The target is a DUF4625 domain-containing protein from an Ignavibacteria bacterium: MRMILISFFLPLLFLSCSREKQVDFRIYDLDIYSIPIDEESTQQEVYASAKVEGFKTISENGNYKFHILLEADLITPDNKVVQSIARLDTTGVQSEKFGKYLNLEVSFILDEKYPLGKYQILLRGKDLMNNKVSEKRQEFTLD

The starting binder is a nanobody: EVQLVESGGGLVQAGGSLRLSCVASGIPISSSKMAWYRQPPGNERDWVATIRSLRTEYADSVKGRFTVSRDNAKNTLYLQMNSLEPEDTATYYCWDNVFDIWGQGTLVTVSS

The site lies mostly on target strands. The binder's N-terminus and CDR1 run along target T91 to S95, CDR2 sits by target E45, Y47, E105 and S107, and CDR3 meets target F66, F98 and L102 to L104. Numbering is sequential along each chain, with no antibody scheme. All structures and outcomes are computed, and none has been tested by experiment. Each round mutates the baseline, the best design so far.

## Round 1: L54N

Binder L54 in CDR2 rests against target E45, Y47, S107 and F108, so what does L54N do? Computed binding goes down, and the baseline stays. Asparagine hydrogen-bonds to target E45 but gives up the other packing, which suggests that this spot suits a hydrophobic side chain.

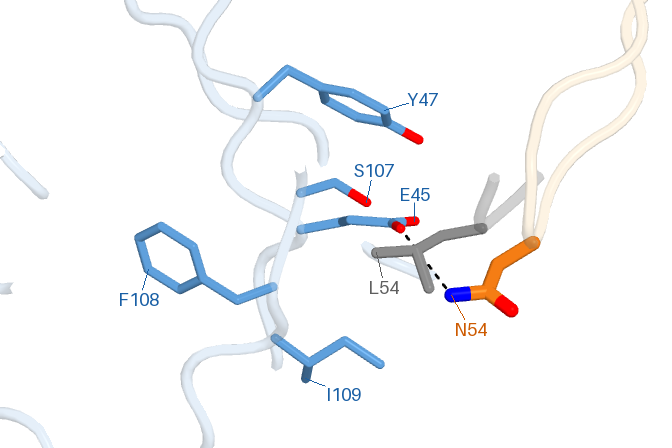
L54N, with the old side chain gray, the new one orange, and target E45, Y47, S107, F108 and I109 blue. Dashes in these pictures mark polar contacts in a single prediction; the description keeps to bonds found in a majority of the models.

## Round 2: S31N/S53Q/F99L

Binder S31 grazes target L88, binder S53 hydrogen-bonds to target S107, and binder F99 contacts target F66, F98 and L102. How does S31N/S53Q/F99L fare?

It comes out ahead in the prediction and becomes the baseline. The asparagine settles against target L88, the glutamine adds a hydrogen bond to the target S107 backbone, and the leucine keeps target F98 and L102. Longer reach at 31 and 53 may help, but no single mutation can be credited.

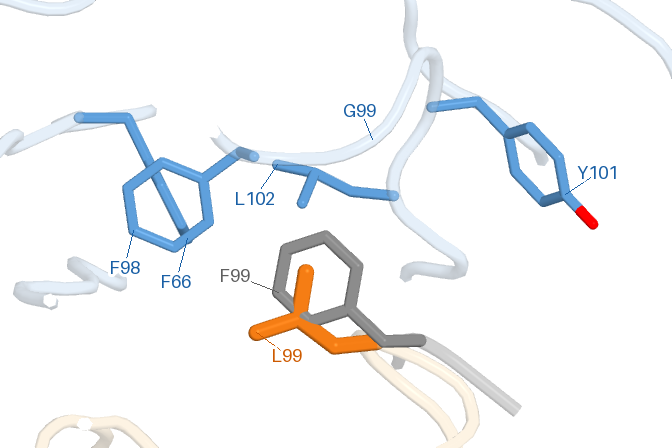
F99L beside target F66, F98 and L102.

## Round 3: G26A/Q53E/L54I

Binder G26 pairs with the target V93 backbone, binder Q53 bonds to target S107, and binder L54 touches target E45, S107 and F108. What follows from G26A/Q53E/L54I?

The prediction is about level, so the baseline stands. Alanine adds contact with target Q94, glutamate loses the bond to the target S107 backbone, and isoleucine lies against target E45, Y47 and I109. Gains and losses may cancel.

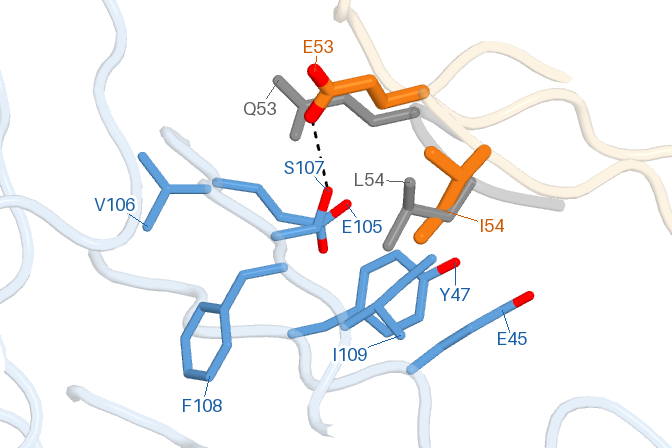
Q53E and L54I near target E45, Y47, S107 and I109.

## Round 4: L99Q

How does L99Q affect a CDR3 position that leans on target F98 and L102? Computed binding hardly moves, and leucine stays. Glutamine still reaches target F98 and hydrogen-bonds to target Q94, perhaps offsetting the lost contact with target L102.

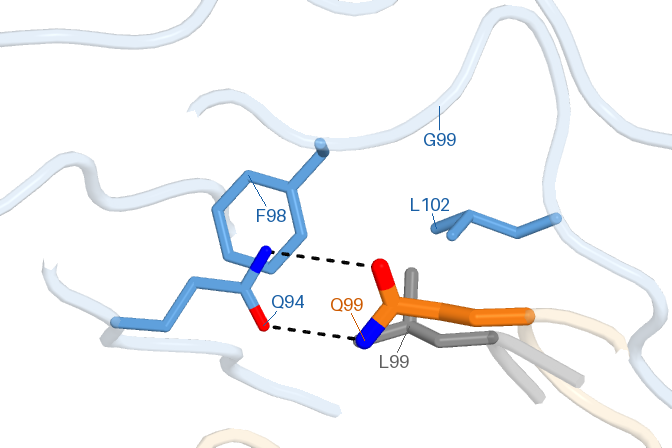
L99Q with target Q94, F98 and L102.

## Round 5: I27V/V98P/L99I

Binder I27 skims target T91 and G92. Binder V98 pairs with the target N103 backbone and contacts target L102 and L104, while binder L99 meets target F98 and L102. What does I27V/V98P/L99I bring?

It underperforms in silico and is dropped. Proline keeps a backbone bond to target N103, but neither new CDR3 residue holds target L102, and binder E1 loses its bond to target S95. Uncovering that leucine is a plausible cost, though the mutations cannot be judged separately.

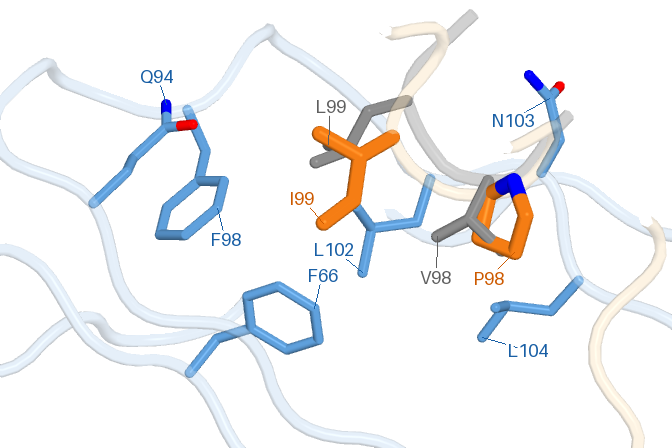
V98P and L99I by target F98, L102, N103 and L104.

## Round 6: I27D

Binder I27 only brushes target T91 and G92, so what happens with I27D? The modelled interface deteriorates, and isoleucine is kept. Aspartate also makes little contact, while binder E1, N97 and L99 lose interactions. The hydrophobic side chain may help position CDR1 and its neighbours.

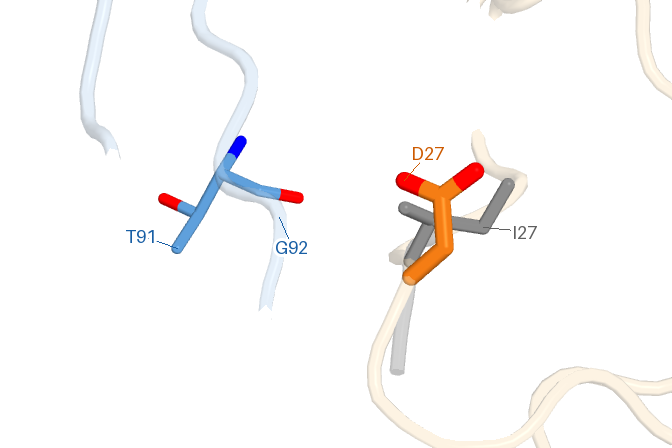
I27D next to target T91 and G92.

## Round 7: L99A

What if L99A shortens the side chain lying against target F98 and L102? The variant scores below the baseline and is set aside. Alanine loses target F98 and scarcely reaches target L102, so it is probably too small to cover this hydrophobic patch.

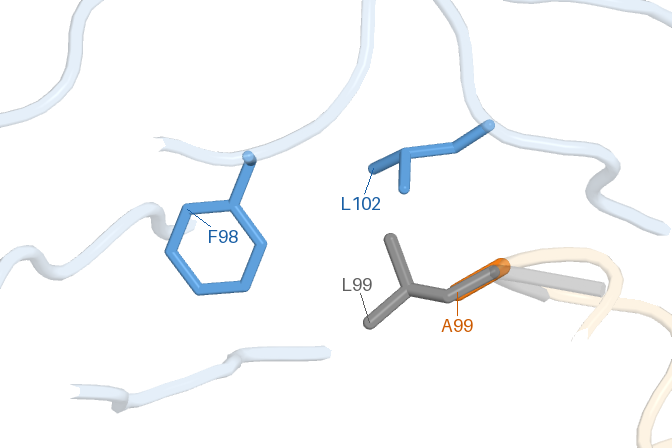
L99A with target F98 and L102.

## Round 8: R55V

Binder R55 forms a salt bridge with target E45, touches target I35 and bonds to the target P36 backbone. Where does R55V land? It roughly ties in the prediction, and arginine remains. Valine contacts target I35 and E45 and bonds to the latter through its backbone, so the salt bridge appears replaceable.

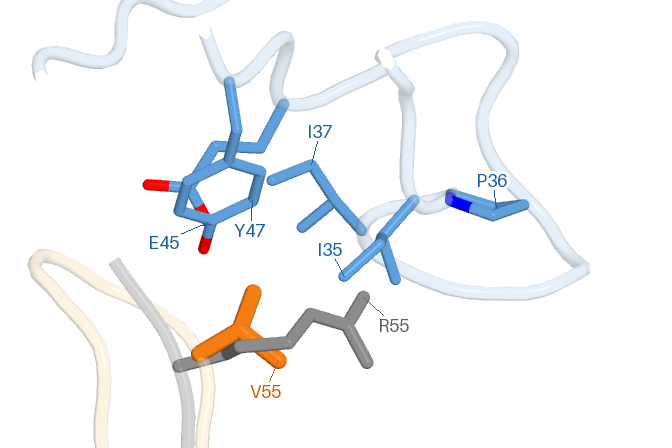
R55V among target I35, P36, I37 and E45.

## Round 9: E57L

Binder E57 in CDR2 has only marginal contact with target I35, so what does E57L change? Computed binding goes up, making this the baseline. Leucine is just as peripheral, but binder K33 gains a salt bridge to target E105 and binder Q53 bonds to the target R87 backbone, while some other CDR2 contacts fade. Removing a negative charge from a loop facing acidic target residues may be the benefit.

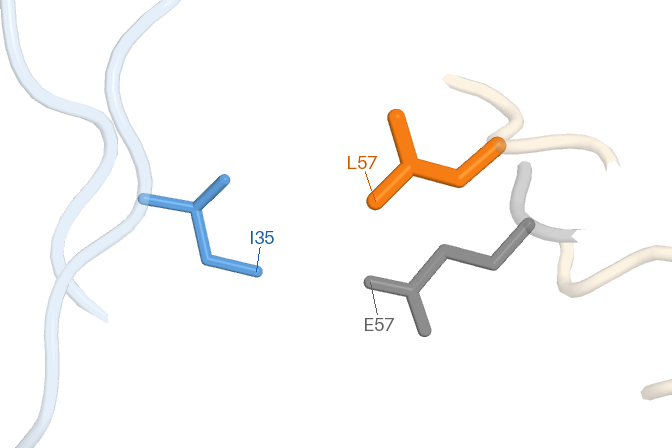
E57L beside target I35.

## Round 10: P28T

What comes of P28T, where the CDR1 proline sits against target T91? It outperforms the baseline in silico and is carried forward. Threonine hydrogen-bonds to the target T91 backbone through both its own backbone and its side chain. Proline has neither an amide hydrogen nor a hydroxyl, so the gain likely comes from extending the pairing along this strand.

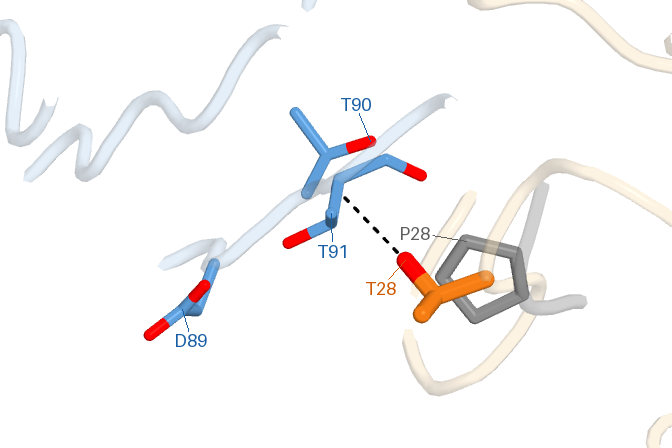
P28T alongside target D89, T90 and T91.

## Round 11: N97R

Binder N97 in CDR3 hydrogen-bonds with target N103 through backbone and side chain. How does N97R compare?

It falls far behind in the prediction and is discarded. Arginine gains a salt bridge to target E105 but loses the side-chain bond to the target N103 backbone, and the binder's N-terminus loses its bonds to target Q94 and S95. The bulkier residue may push the binder out of alignment.

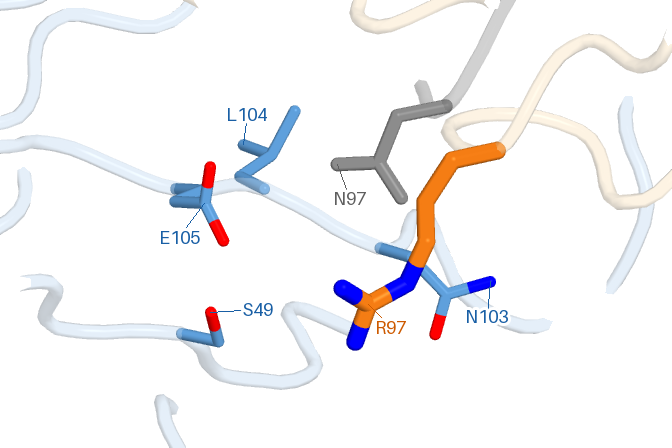
N97R near target N103, L104 and E105.

## Round 12: R52Y

Binder R52 bonds to target Y33, lies on target Y47 and forms a salt bridge with target E105. What is the effect of R52Y?

Computed binding drops sharply, so arginine stays. Tyrosine bonds to the backbone of target E105 and V106 but leaves the target tyrosines behind. Binder K33 takes up a salt bridge to target E105, yet that apparently cannot replace arginine's combination of charge, reach and hydrogen bonding.

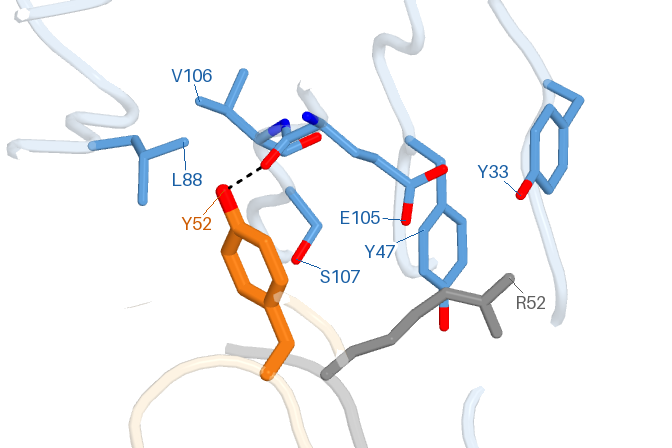
R52Y with target Y33, Y47, E105 and V106.

## Round 13: Q53P

Binder Q53 bonds to the backbone of target R87 and S107 and touches target V106. How does Q53P do? It scores about even with the baseline and is not adopted. Proline merely grazes target S107, while binder K33 gains a salt bridge to target E105. Glutamine's bonds seem either dispensable or compensated.

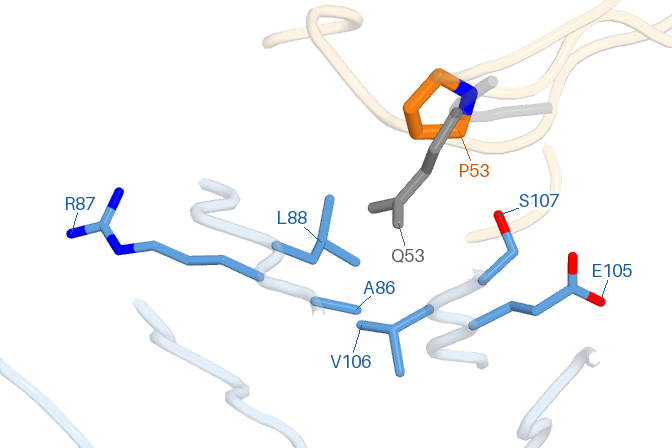
Q53P by target R87, V106 and S107.

## Round 14: N31V

Binder N31 now only brushes target L88, so what results from N31V? The design comes out behind in the prediction, and asparagine is retained. Valine fits more closely against target L88, but binder T28 loses its side-chain bond to target T91, and binder V2 and Q53 lose packing. The branched residue may disturb how CDR1 sits.

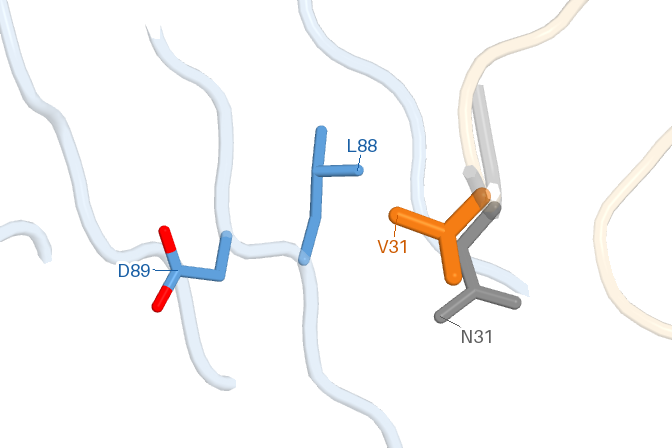
N31V next to target L88 and D89.

## Round 15: Q53D

With binder Q53 engaging target R87, V106 and S107, what does Q53D do? The modelled interface deteriorates badly, and the baseline holds. Aspartate finds no stable contact, and binder L54 loses target I109. Lost glutamine bonds cannot explain this alone, since proline is tolerated. A negative charge on a short side chain may be the problem, given that the longer glutamate did no evident harm among the round 3 mutations.

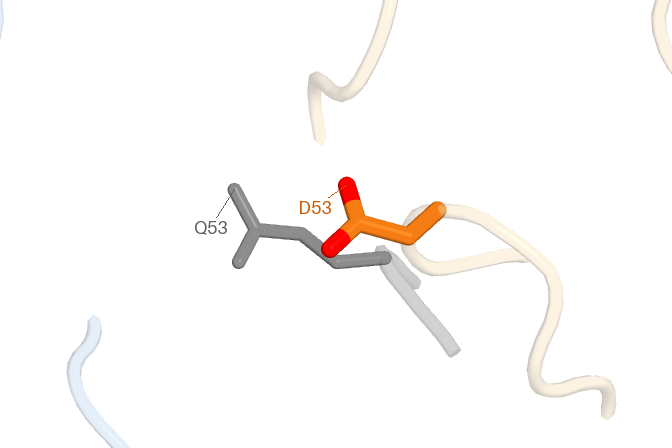
Q53D, with the previous binder laid onto the new pose and no target residue near enough to draw.

## Round 16: L57I

Binder L57 lies at the fringe of target I35 and Y47, so how does L57I turn out? Computed binding is essentially unchanged, and leucine stays. Isoleucine makes no lasting target contact, supporting the idea that losing glutamate matters more here than packing.

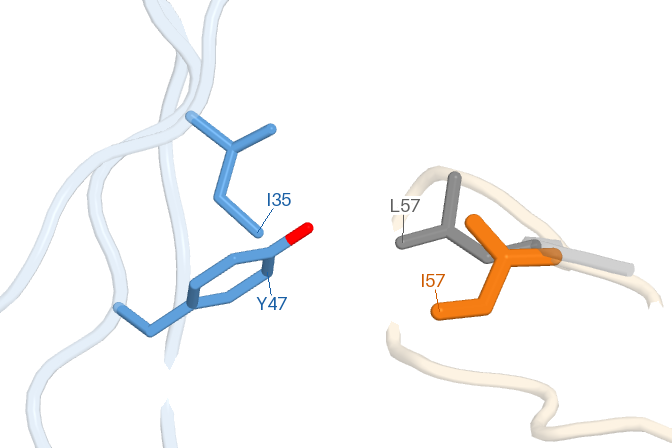
L57I with target I35 and Y47.

## Round 17: I27L

What about I27L, where the binder's isoleucine skims target T90, T91 and G92? The two designs perform alike in silico, leaving the baseline in place. Leucine lightly touches the same residues plus target F66, consistent with a hydrophobic supporting role that tolerates a change of shape.

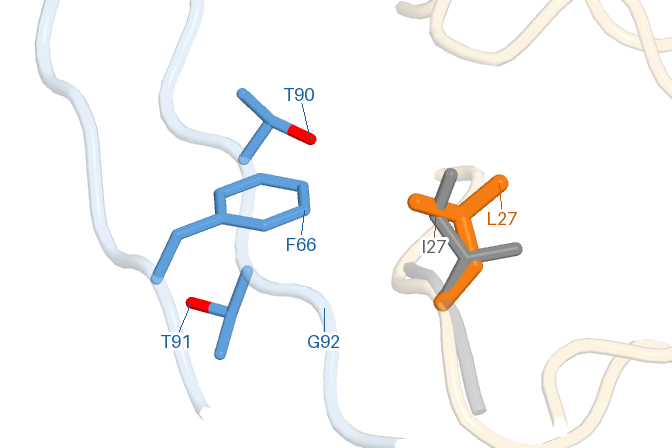
I27L near target F66, T90, T91 and G92.

## What the predictions favor

The best design carries P28T/S31N/S53Q/E57L/F99L and far outperforms the start in silico, with a confidently predicted interface: EVQLVESGGGLVQAGGSLRLSCVASGITISNSKMAWYRQPPGNERDWVATIRQLRTLYADSVKGRFTVSRDNAKNTLYLQMNSLEPEDTATYYCWDNVLDIWGQGTLVTVSS

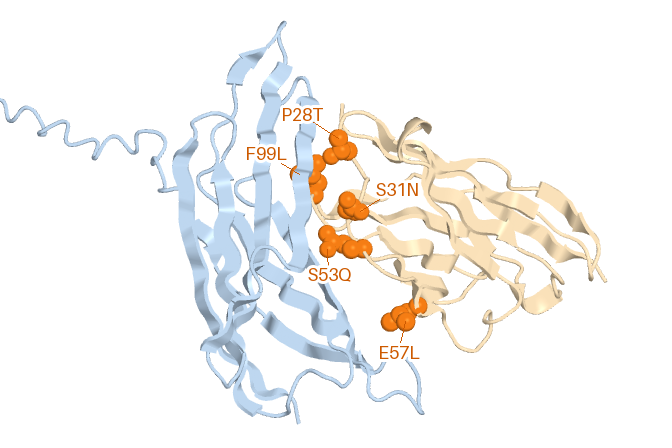
The final complex, with the target pale blue, the binder pale orange and the mutated side chains as orange spheres.

The predictions favor a binder that hydrogen-bonds along the target's backbone. Binder G26 and T28 pair with target V93 and T91, binder N97 and V98 hold target N103, and binder E1 and V2 engage target S95 and Q94. At binder position 28, threonine is preferred to proline.

In CDR2, they favor arginine at 52 to meet target Y33, Y47 and E105, a hydrophobic residue at 54 for target F108 and I109, and leucine or isoleucine over glutamate at 57. Binder position 53 accepts glutamine or proline, and 55 arginine or valine. In CDR3, they favor covering target L102 and L104 with binder V98, and a side chain at 99 long enough to reach target F98, such as leucine or glutamine.

The binder mutations most clearly disfavored are R52Y, Q53D and N97R, followed by I27D, N31V, L54N and L99A. Several of these gain a local contact and still lower computed binding, so a new contact must be weighed against what the rest of the interface gives up.